# Design review: a nanobody against urease subunit gamma

The starting design is a 115-residue nanobody (VHH) for which the model finds no reliable placement on its target, urease subunit gamma. Every structure and binding outcome here is computed, and none is measured.

Target sequence: MRLTPSDQEKLLLSVAGMVARDRLARGVRLNHPEAVALLATWVLERARDGDASVEQLMDDGRRVLTREQLMDGIPELLDEVQVEATFPDGRKLVTLHHPVA

Starting nanobody: QVQLVESGGGLVQAGGSLRLSCAASGFTVSTEAMAWYRQAPGKEREWVAAILRIGGRTKYADSVKGRFTISRDNAKNTVYLQMNSLKPEDTAVYYCYVLVYRNYWGQGTQVTVSA

Here is the predicted structure of the unmutated complex.
Amino acid sequence: MRLTPSDQEKLLLSVAGMVARDRLARGVRLNHPEAVALLATWVLERARDGDASVEQLMDDGRRVLTREQLMDGIPELLDEVQVEATFPDGRKLVTLHHPVA
Amino acid sequence: QVQLVESGGGLVQAGGSLRLSCAASGFTVSTEAMAWYRQAPGKEREWVAAILRIGGRTKYADSVKGRFTISRDNAKNTVYLQMNSLKPEDTAVYYCYVLVYRNYWGQGTQVTVSA
Repeated sequence: MRLTPSDQEKLLLSVAGMVARDRLARGVRLNHPEAVALLATWVLERARDGDASVEQLMDDGRRVLTREQLMDGIPELLDEVQVEATFPDGRKLVTLHHPVA
Repeated sequence: QVQLVESGGGLVQAGGSLRLSCAASGFTVSTEAMAWYRQAPGKEREWVAAILRIGGRTKYADSVKGRFTISRDNAKNTVYLQMNSLKPEDTAVYYCYVLVYRNYWGQGTQVTVSA
């Protein structure tokens, strides 16, 4: 089976999210791409589970990562993370605004 | 609801051993990266050990390598920290950690190692 460019990007994002979670468990602070991947994949998994609305994910997304879990300067670089996710009732855009306080 | 409950702490003489348990509920320990941290009075919380999602690999802080072993029992949904050759500097409150929907920490279990 051959992967389209879109499929390759989704696979890379999924892997990056898994790596980011393992790095947090090791006590390693995340860089920018790792933080974005973790937040994006968190949204994708929550949307598929279907137990939260877009509004709830946007609110909950501000409590996923703390400043301590990120390298210096990374919280300030995370203005917005936008993810198009598939919910049980359709595809919707989720935007995490300032996900790290 | 995700919960982590640590147990197995106590007072032990230097050179002794303890096994800490972290009983988990609300998620499956086999599918998540999990870790142990510790915090001594007046010090910052310090990472100790992790068991990772990818390959189930284990990682340790240099200060505990060769003495501590992290493991999990999927049937009991529990993560363990076996602590051997304990030293007074291992004295701390030990916390279990996971990131599922957000960061979850246990309440901690006290380990005291007397000289």

Residues are numbered sequentially along each chain, without an antibody numbering scheme. Substitutions are always in the binder, and each variant is built on and compared with the best design so far.

## 1. Y101->V

Y101->V is predicted to impair binding. It trades a large CDR3 aromatic for a small branched side chain. Neither version docks convincingly, so contacts cannot explain the decline, and the starting design stays.

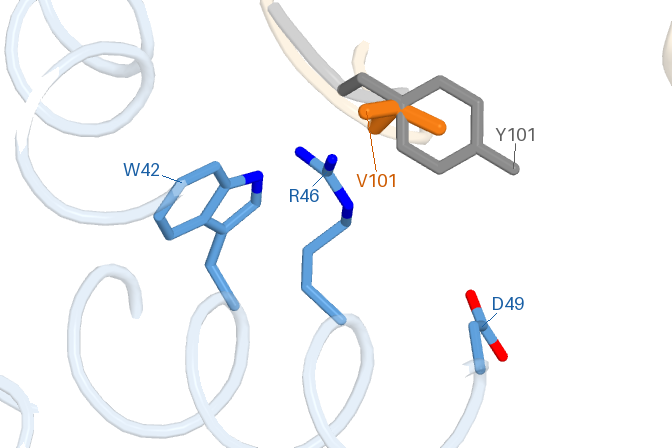
Y101->V near target W42, R46 and D49, with the old side chain gray, the new one orange and target residues blue. The close-ups each come from a single predicted structure, whose polar contacts are dashed; the text follows the consensus of the predictions, so the two can differ.

## 2. L52->E + R102->Y

L52->E + R102->Y likely favors complex formation in the model. A defined pose appears, with E52 in CDR2 forming a salt bridge to target R26, despite also lying against the like-charged D22. In CDR3, Y102 hydrogen-bonds to target D60 and packs against D60 and R63. Either substitution could be responsible, and both are carried forward.

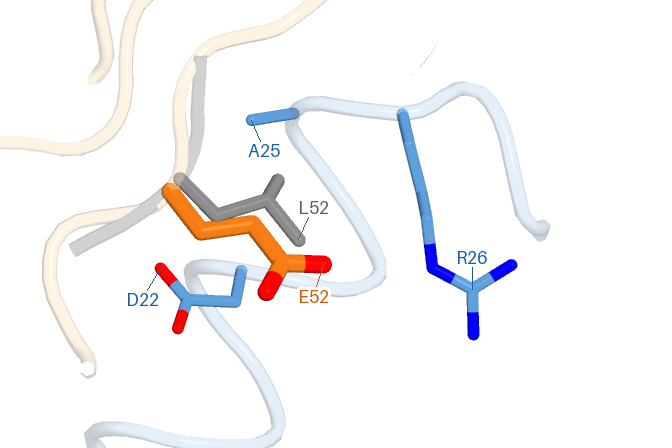
L52->E beside target D22, A25 and R26.

## 3. A50->P + R53->N

A50->P + R53->N seems to diminish predicted affinity sharply. In CDR2, A50 had rested on target A25 and R26, while R53 lay against M18 and made a backbone hydrogen bond to D22. The variant has no dependable pose. Proline may distort the strand, but its effect cannot be separated from the asparagine's. Both are dropped.

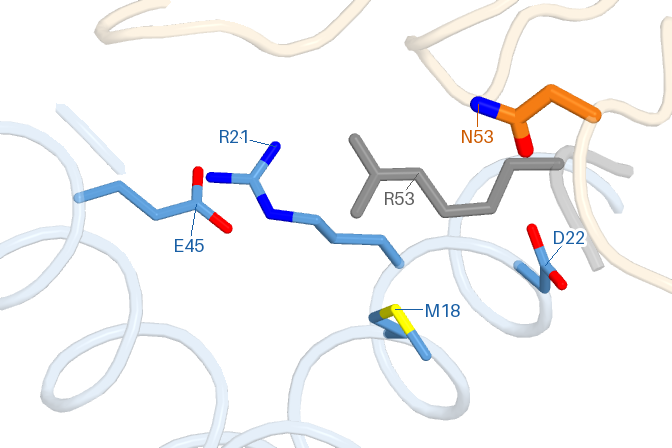
R53->N, overlaid on the earlier pose, with target M18, R21, D22 and E45.

## 4. R53->I

For R53->I, the computed verdict is a much improved binder. The arginine had placed its positive charge near target R21. Isoleucine keeps the M18 contact and the backbone hydrogen bond to D22, and adds packing against R21 and D22. Replacing repulsion with a compact nonpolar contact plausibly outweighs binder A33 losing its contact with D22. I53 is kept.

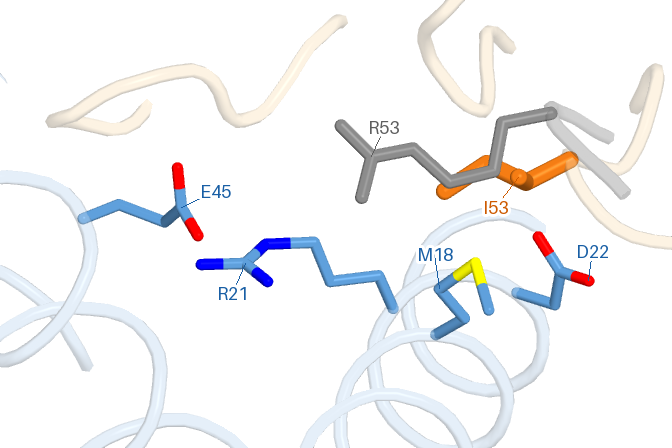
R53->I among target M18, R21, D22 and E45.

## 5. V100->P

The prediction for V100->P, in short, is much worse. V100 only grazes target R21, yet with proline the model can no longer place the binder with confidence. Proline restricts the backbone and removes its amide hydrogen, so CDR3 may lose the shape it needs. V100 stays.

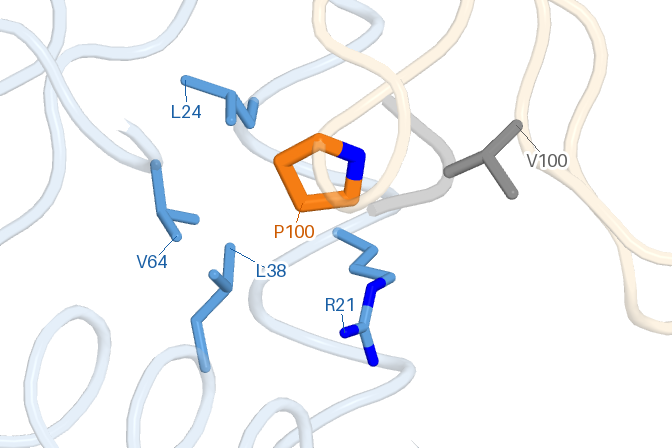
V100->P, overlaid on the earlier pose, with target R21, L24, L38 and V64.

## 6. E52->D + Y102->F

Modelled engagement of the target wanes steeply with E52->D + Y102->F. The shorter aspartate loses the salt bridge to target R26 but remains beside the negative D22. Phenylalanine still lies against target D60 and R63, but has no hydroxyl to bond with D60. Each conservative change removes a polar interaction, so either could be costly, and neither is kept.

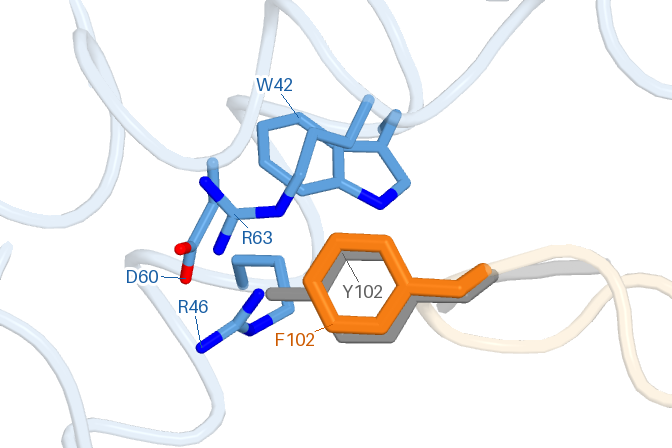
Y102->F with target W42, R46, D60 and R63.

## 7. I53->Y + L99->N

Introducing I53->Y + L99->N is predicted to impair binding severely. Tyrosine retains target M18 and the backbone bond to D22, but gives up packing on R21 and D22. In CDR3, L99 had lightly contacted target R21, L24, L38 and V64, whereas asparagine packs only on L24. A polar amide may suit this largely nonpolar patch poorly, though the substitutions are not tested separately. The pair is discarded.

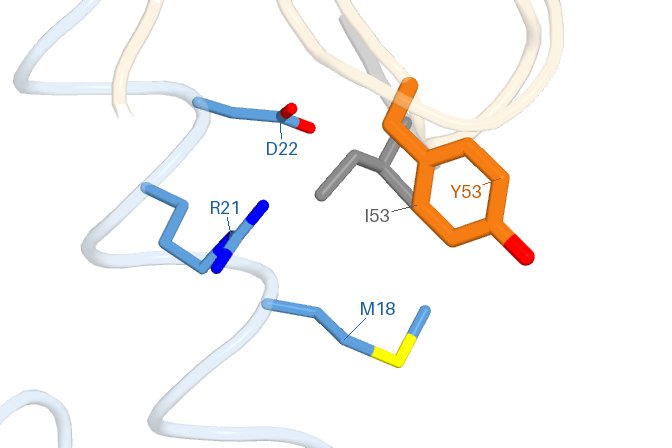
I53->Y against target M18, R21 and D22.

## 8. E52->L + I53->R

E52->L + I53->R likely disfavors the modelled complex, and by a wide margin. Restoring these starting residues removes the salt bridge to target R26 and shifts the binder: L52 now brushes target L77 and D79, and R53 finds no lasting partner. Y102 is still present, so it apparently cannot hold the pose alone. E52 and I53 remain.

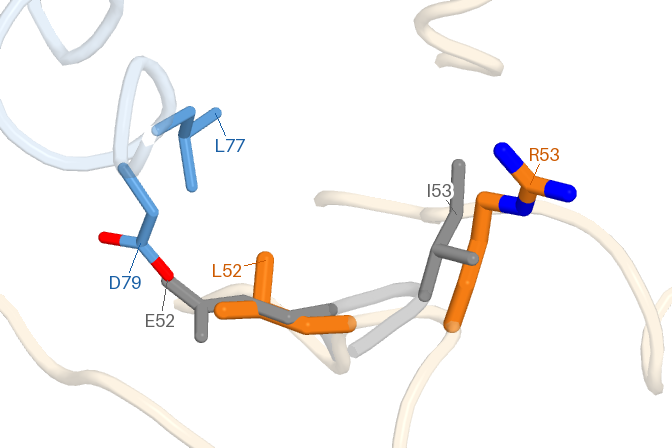
E52->L + I53->R near target L77 and D79, with the old binder overlaid on the new pose.

## 9. Y101->K

Y101->K seems to enhance predicted affinity. The tyrosine had packed on target R46 and hydrogen-bonded to D49. Lysine gives these up, preserves the backbone hydrogen bond to W42, and reaches D60 to form a salt bridge. That charge pairing, which the earlier valine could not offer, probably explains the gain. In the binder framework, Y37 gains a hydrogen bond to the backbone of target G27 as W47 loses contact there. K101 is carried forward.

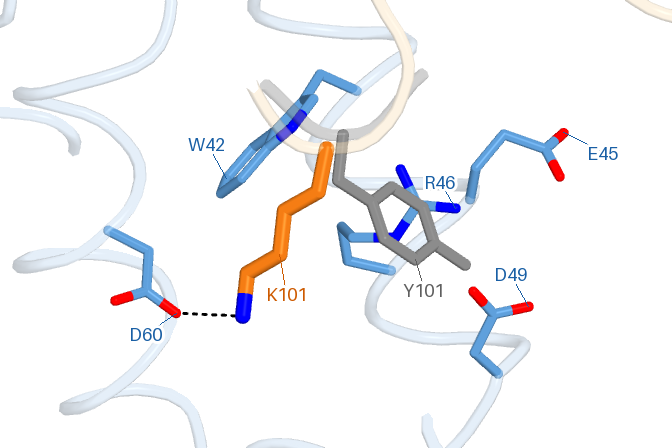
Y101->K with target W42, E45, R46, D49 and D60.

## 10. I54->F

The computed verdict on I54->F is a badly impaired binder. I54 in CDR2 packs against target M18 and V19 and makes a backbone hydrogen bond to D22. Phenylalanine sustains none of this, and the neighboring I53 loses target R21. The ring is probably too bulky or the wrong shape for this patch, so I54 stays.

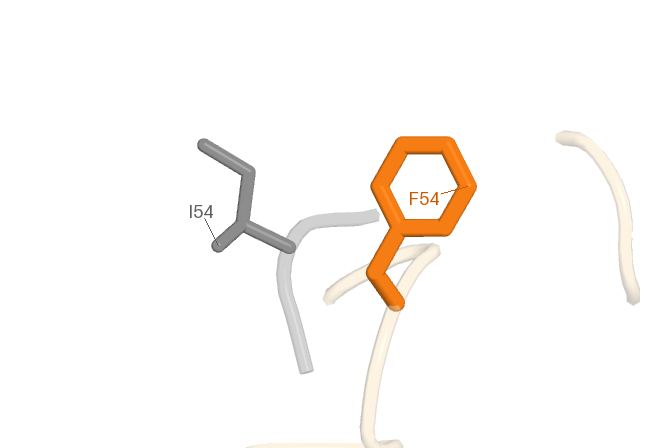
I54->F, with the old binder overlaid on the new pose and no target residue close enough to draw.

## 11. I53->M + N103->G

Summed up, I53->M + N103->G is predicted to be far worse. I53 had packed on target M18 and R21, while N103 in CDR3 hydrogen-bonded to target Q69 and the V64 backbone. No reliable pose survives. Methionine is more flexible than isoleucine and glycine has no side chain, so either could loosen the fit. Neither is adopted.

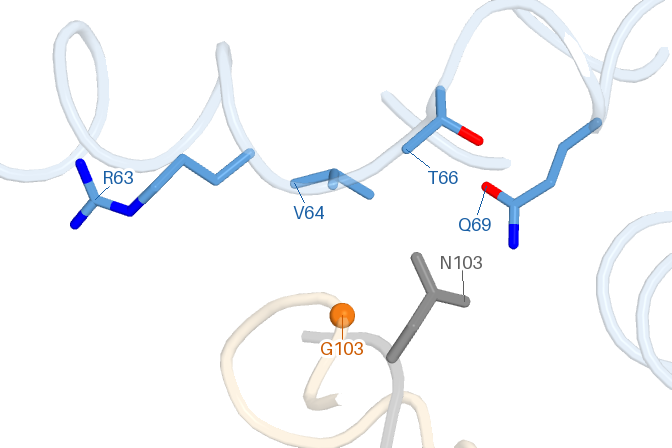
N103->G near target R63, V64, T66 and Q69.

## 12. G56->S

With G56->S, predicted engagement falls sharply. Neither residue makes steady contact with the target, yet binder Y37 loses its hydrogen bonds to the backbone of target L24 and G27, and K101 stops packing on D60. Local contacts do not explain this. CDR2 may need a backbone conformation that glycine adopts more easily, and G56 is retained.

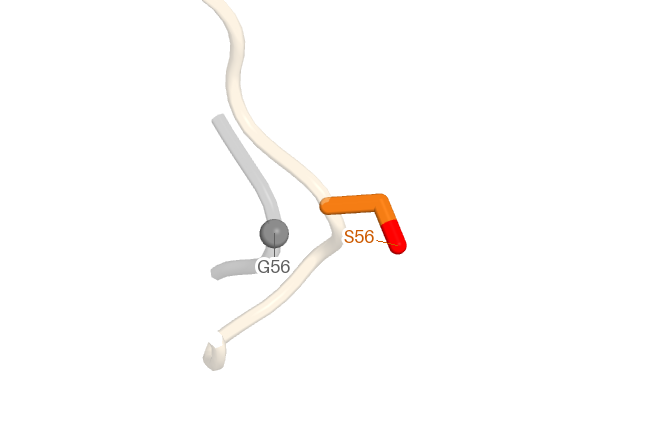
G56->S, with the old binder overlaid on the new pose and no target residue within drawing range.

## 13. I54->L + Y102->W

In this binder, I54->L + Y102->W is expected to impair binding. Leucine reproduces the isoleucine's contacts with target M18, V19 and D22. Tryptophan still packs on target D60 and R63 but loses the hydrogen bonds that Y102 now makes to both, and K101 loses its D60 packing. The contacts point toward position 102 without proving it responsible. Both substitutions are dropped.

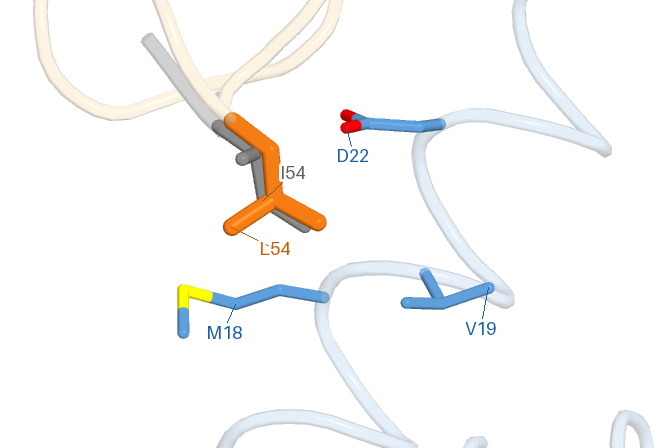
I54->L against target M18, V19 and D22.

## 14. N103->H

N103->H likely disfavors complex formation strongly in the model. Histidine keeps the hydrogen bond to the target V64 backbone but loses the one to Q69. Binder Y97 also loses its bond to Q69, and K101 trades packing on target D60 for R46. Asparagine's compact amide appears to fit this polar network better than a ring does, and it stays.

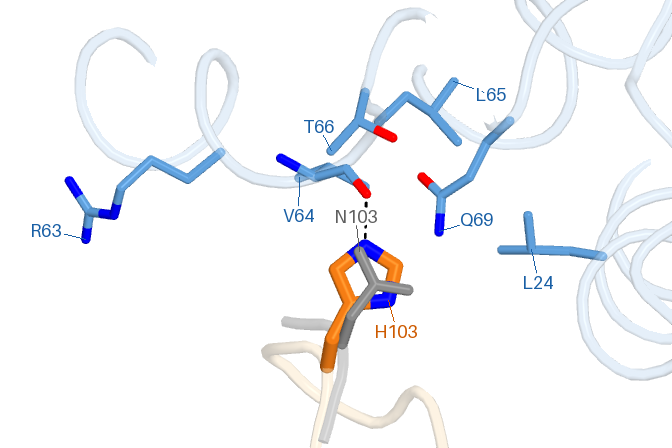
N103->H with target L24, R63, V64, L65, T66 and Q69.

## 15. A50->R + K59->S

A50->R + K59->S seems to cut predicted affinity heavily. Both original CDR2 residues pack on target R26, and A50 also meets A25. The variant no longer docks convincingly. Arginine may crowd and repel R26, while serine may be too short to reach it, but their shares are unknown. Neither is kept.

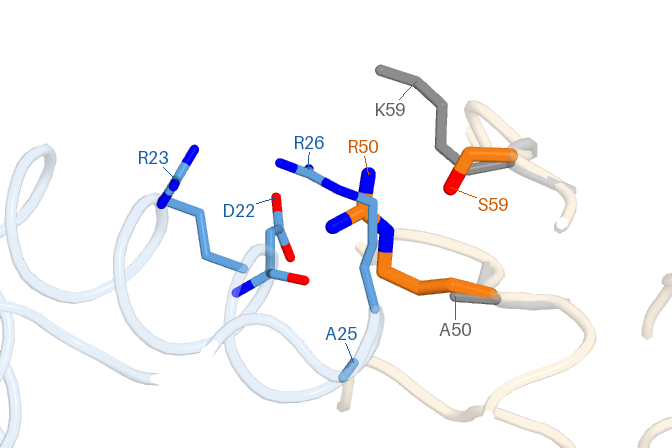
A50->R + K59->S, overlaid on the earlier pose, with target D22, R23, A25 and R26.

## 16. A33->M

For A33->M, the modelled verdict is a greatly impaired binder. A33 in CDR1 sits lightly against target R21, D22 and A25, and methionine leaves the model without a trustworthy pose. The light contact probably reflects a narrow gap that cannot take a long side chain. A33 stays.

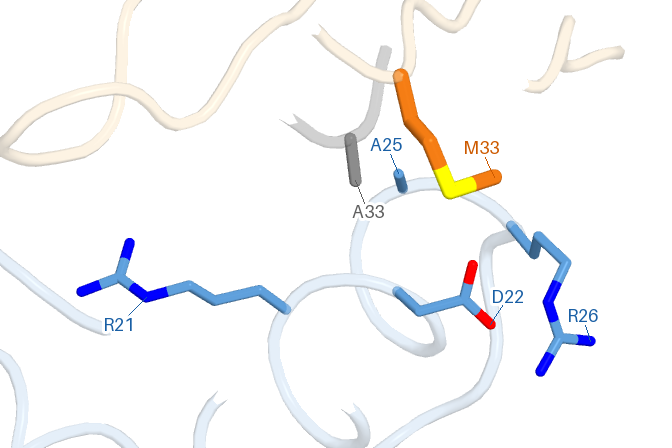
A33->M facing target R21, D22, A25 and R26.

## 17. Y102->K

In a word, the prediction for Y102->K is worse. Lysine only skims target R63, giving up the tyrosine's packing and hydrogen bonds with D60 and R63. Binder Y37 loses its bonds to the target backbone, and K101 gains a salt bridge to target D51 while losing its D60 packing. Tyrosine's ring and hydroxyl seem to suit this mixed-charge pair better than a positive charge does, so Y102 remains.

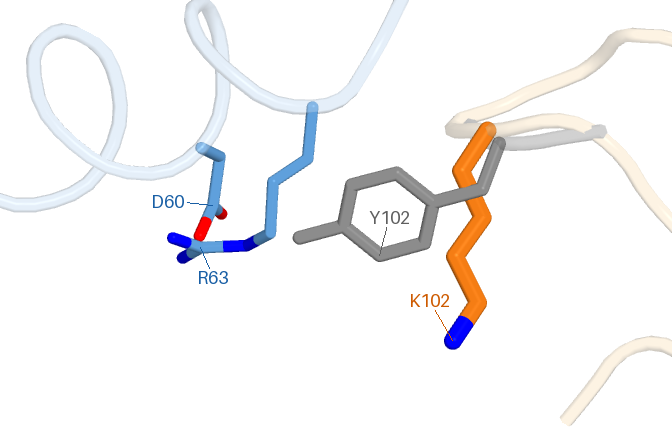
Y102->K beside target D60 and R63.

## What the predictions favor

The best design overall is variant 9, carrying L52->E + R53->I + Y101->K + R102->Y. It has a confidently modelled interface and is predicted to bind far better than the starting design.

Final nanobody: QVQLVESGGGLVQAGGSLRLSCAASGFTVSTEAMAWYRQAPGKEREWVAAIEIIGGRTKYADSVKGRFTISRDNAKNTVYLQMNSLKPEDTAVYYCYVLVKYNYWGQGTQVTVSA

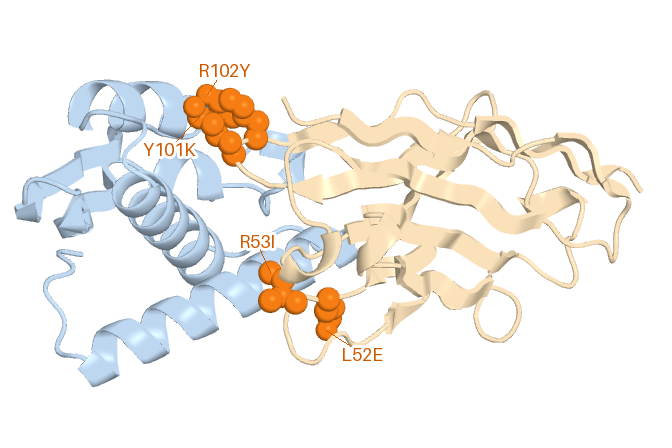
The final complex, with the target pale blue, the binder pale orange and side chains that differ from the start as orange spheres.

Along the target helix from M18 to R26, the predictions favor branched nonpolar side chains at binder positions 53 and 54, covering M18, V19 and R21 while their backbone bonds to D22. They also favor a glutamate at 52, long enough to pair with target R26. Binder A35, W47, A50 and K59 surround target A25 and R26, and Y37 bonds to the nearby backbone.

In CDR3, the favored arrangement has lysine at 101 pairing with target D60, tyrosine at 102 bonding to D60 and R63, and asparagine at 103 joining Y97 at target Q69. Binder L99 supplies packing against target R21 and L38.

The predictions argue against a positive charge at binder position 53 or 102, an aromatic ring at 54, histidine at 103 and proline at 100. They also favor leaving A33 and G56 small, since enlarging either is very costly despite their scant contact with the target. Keeping A50 small looks prudent too, although it is only ever changed alongside another residue.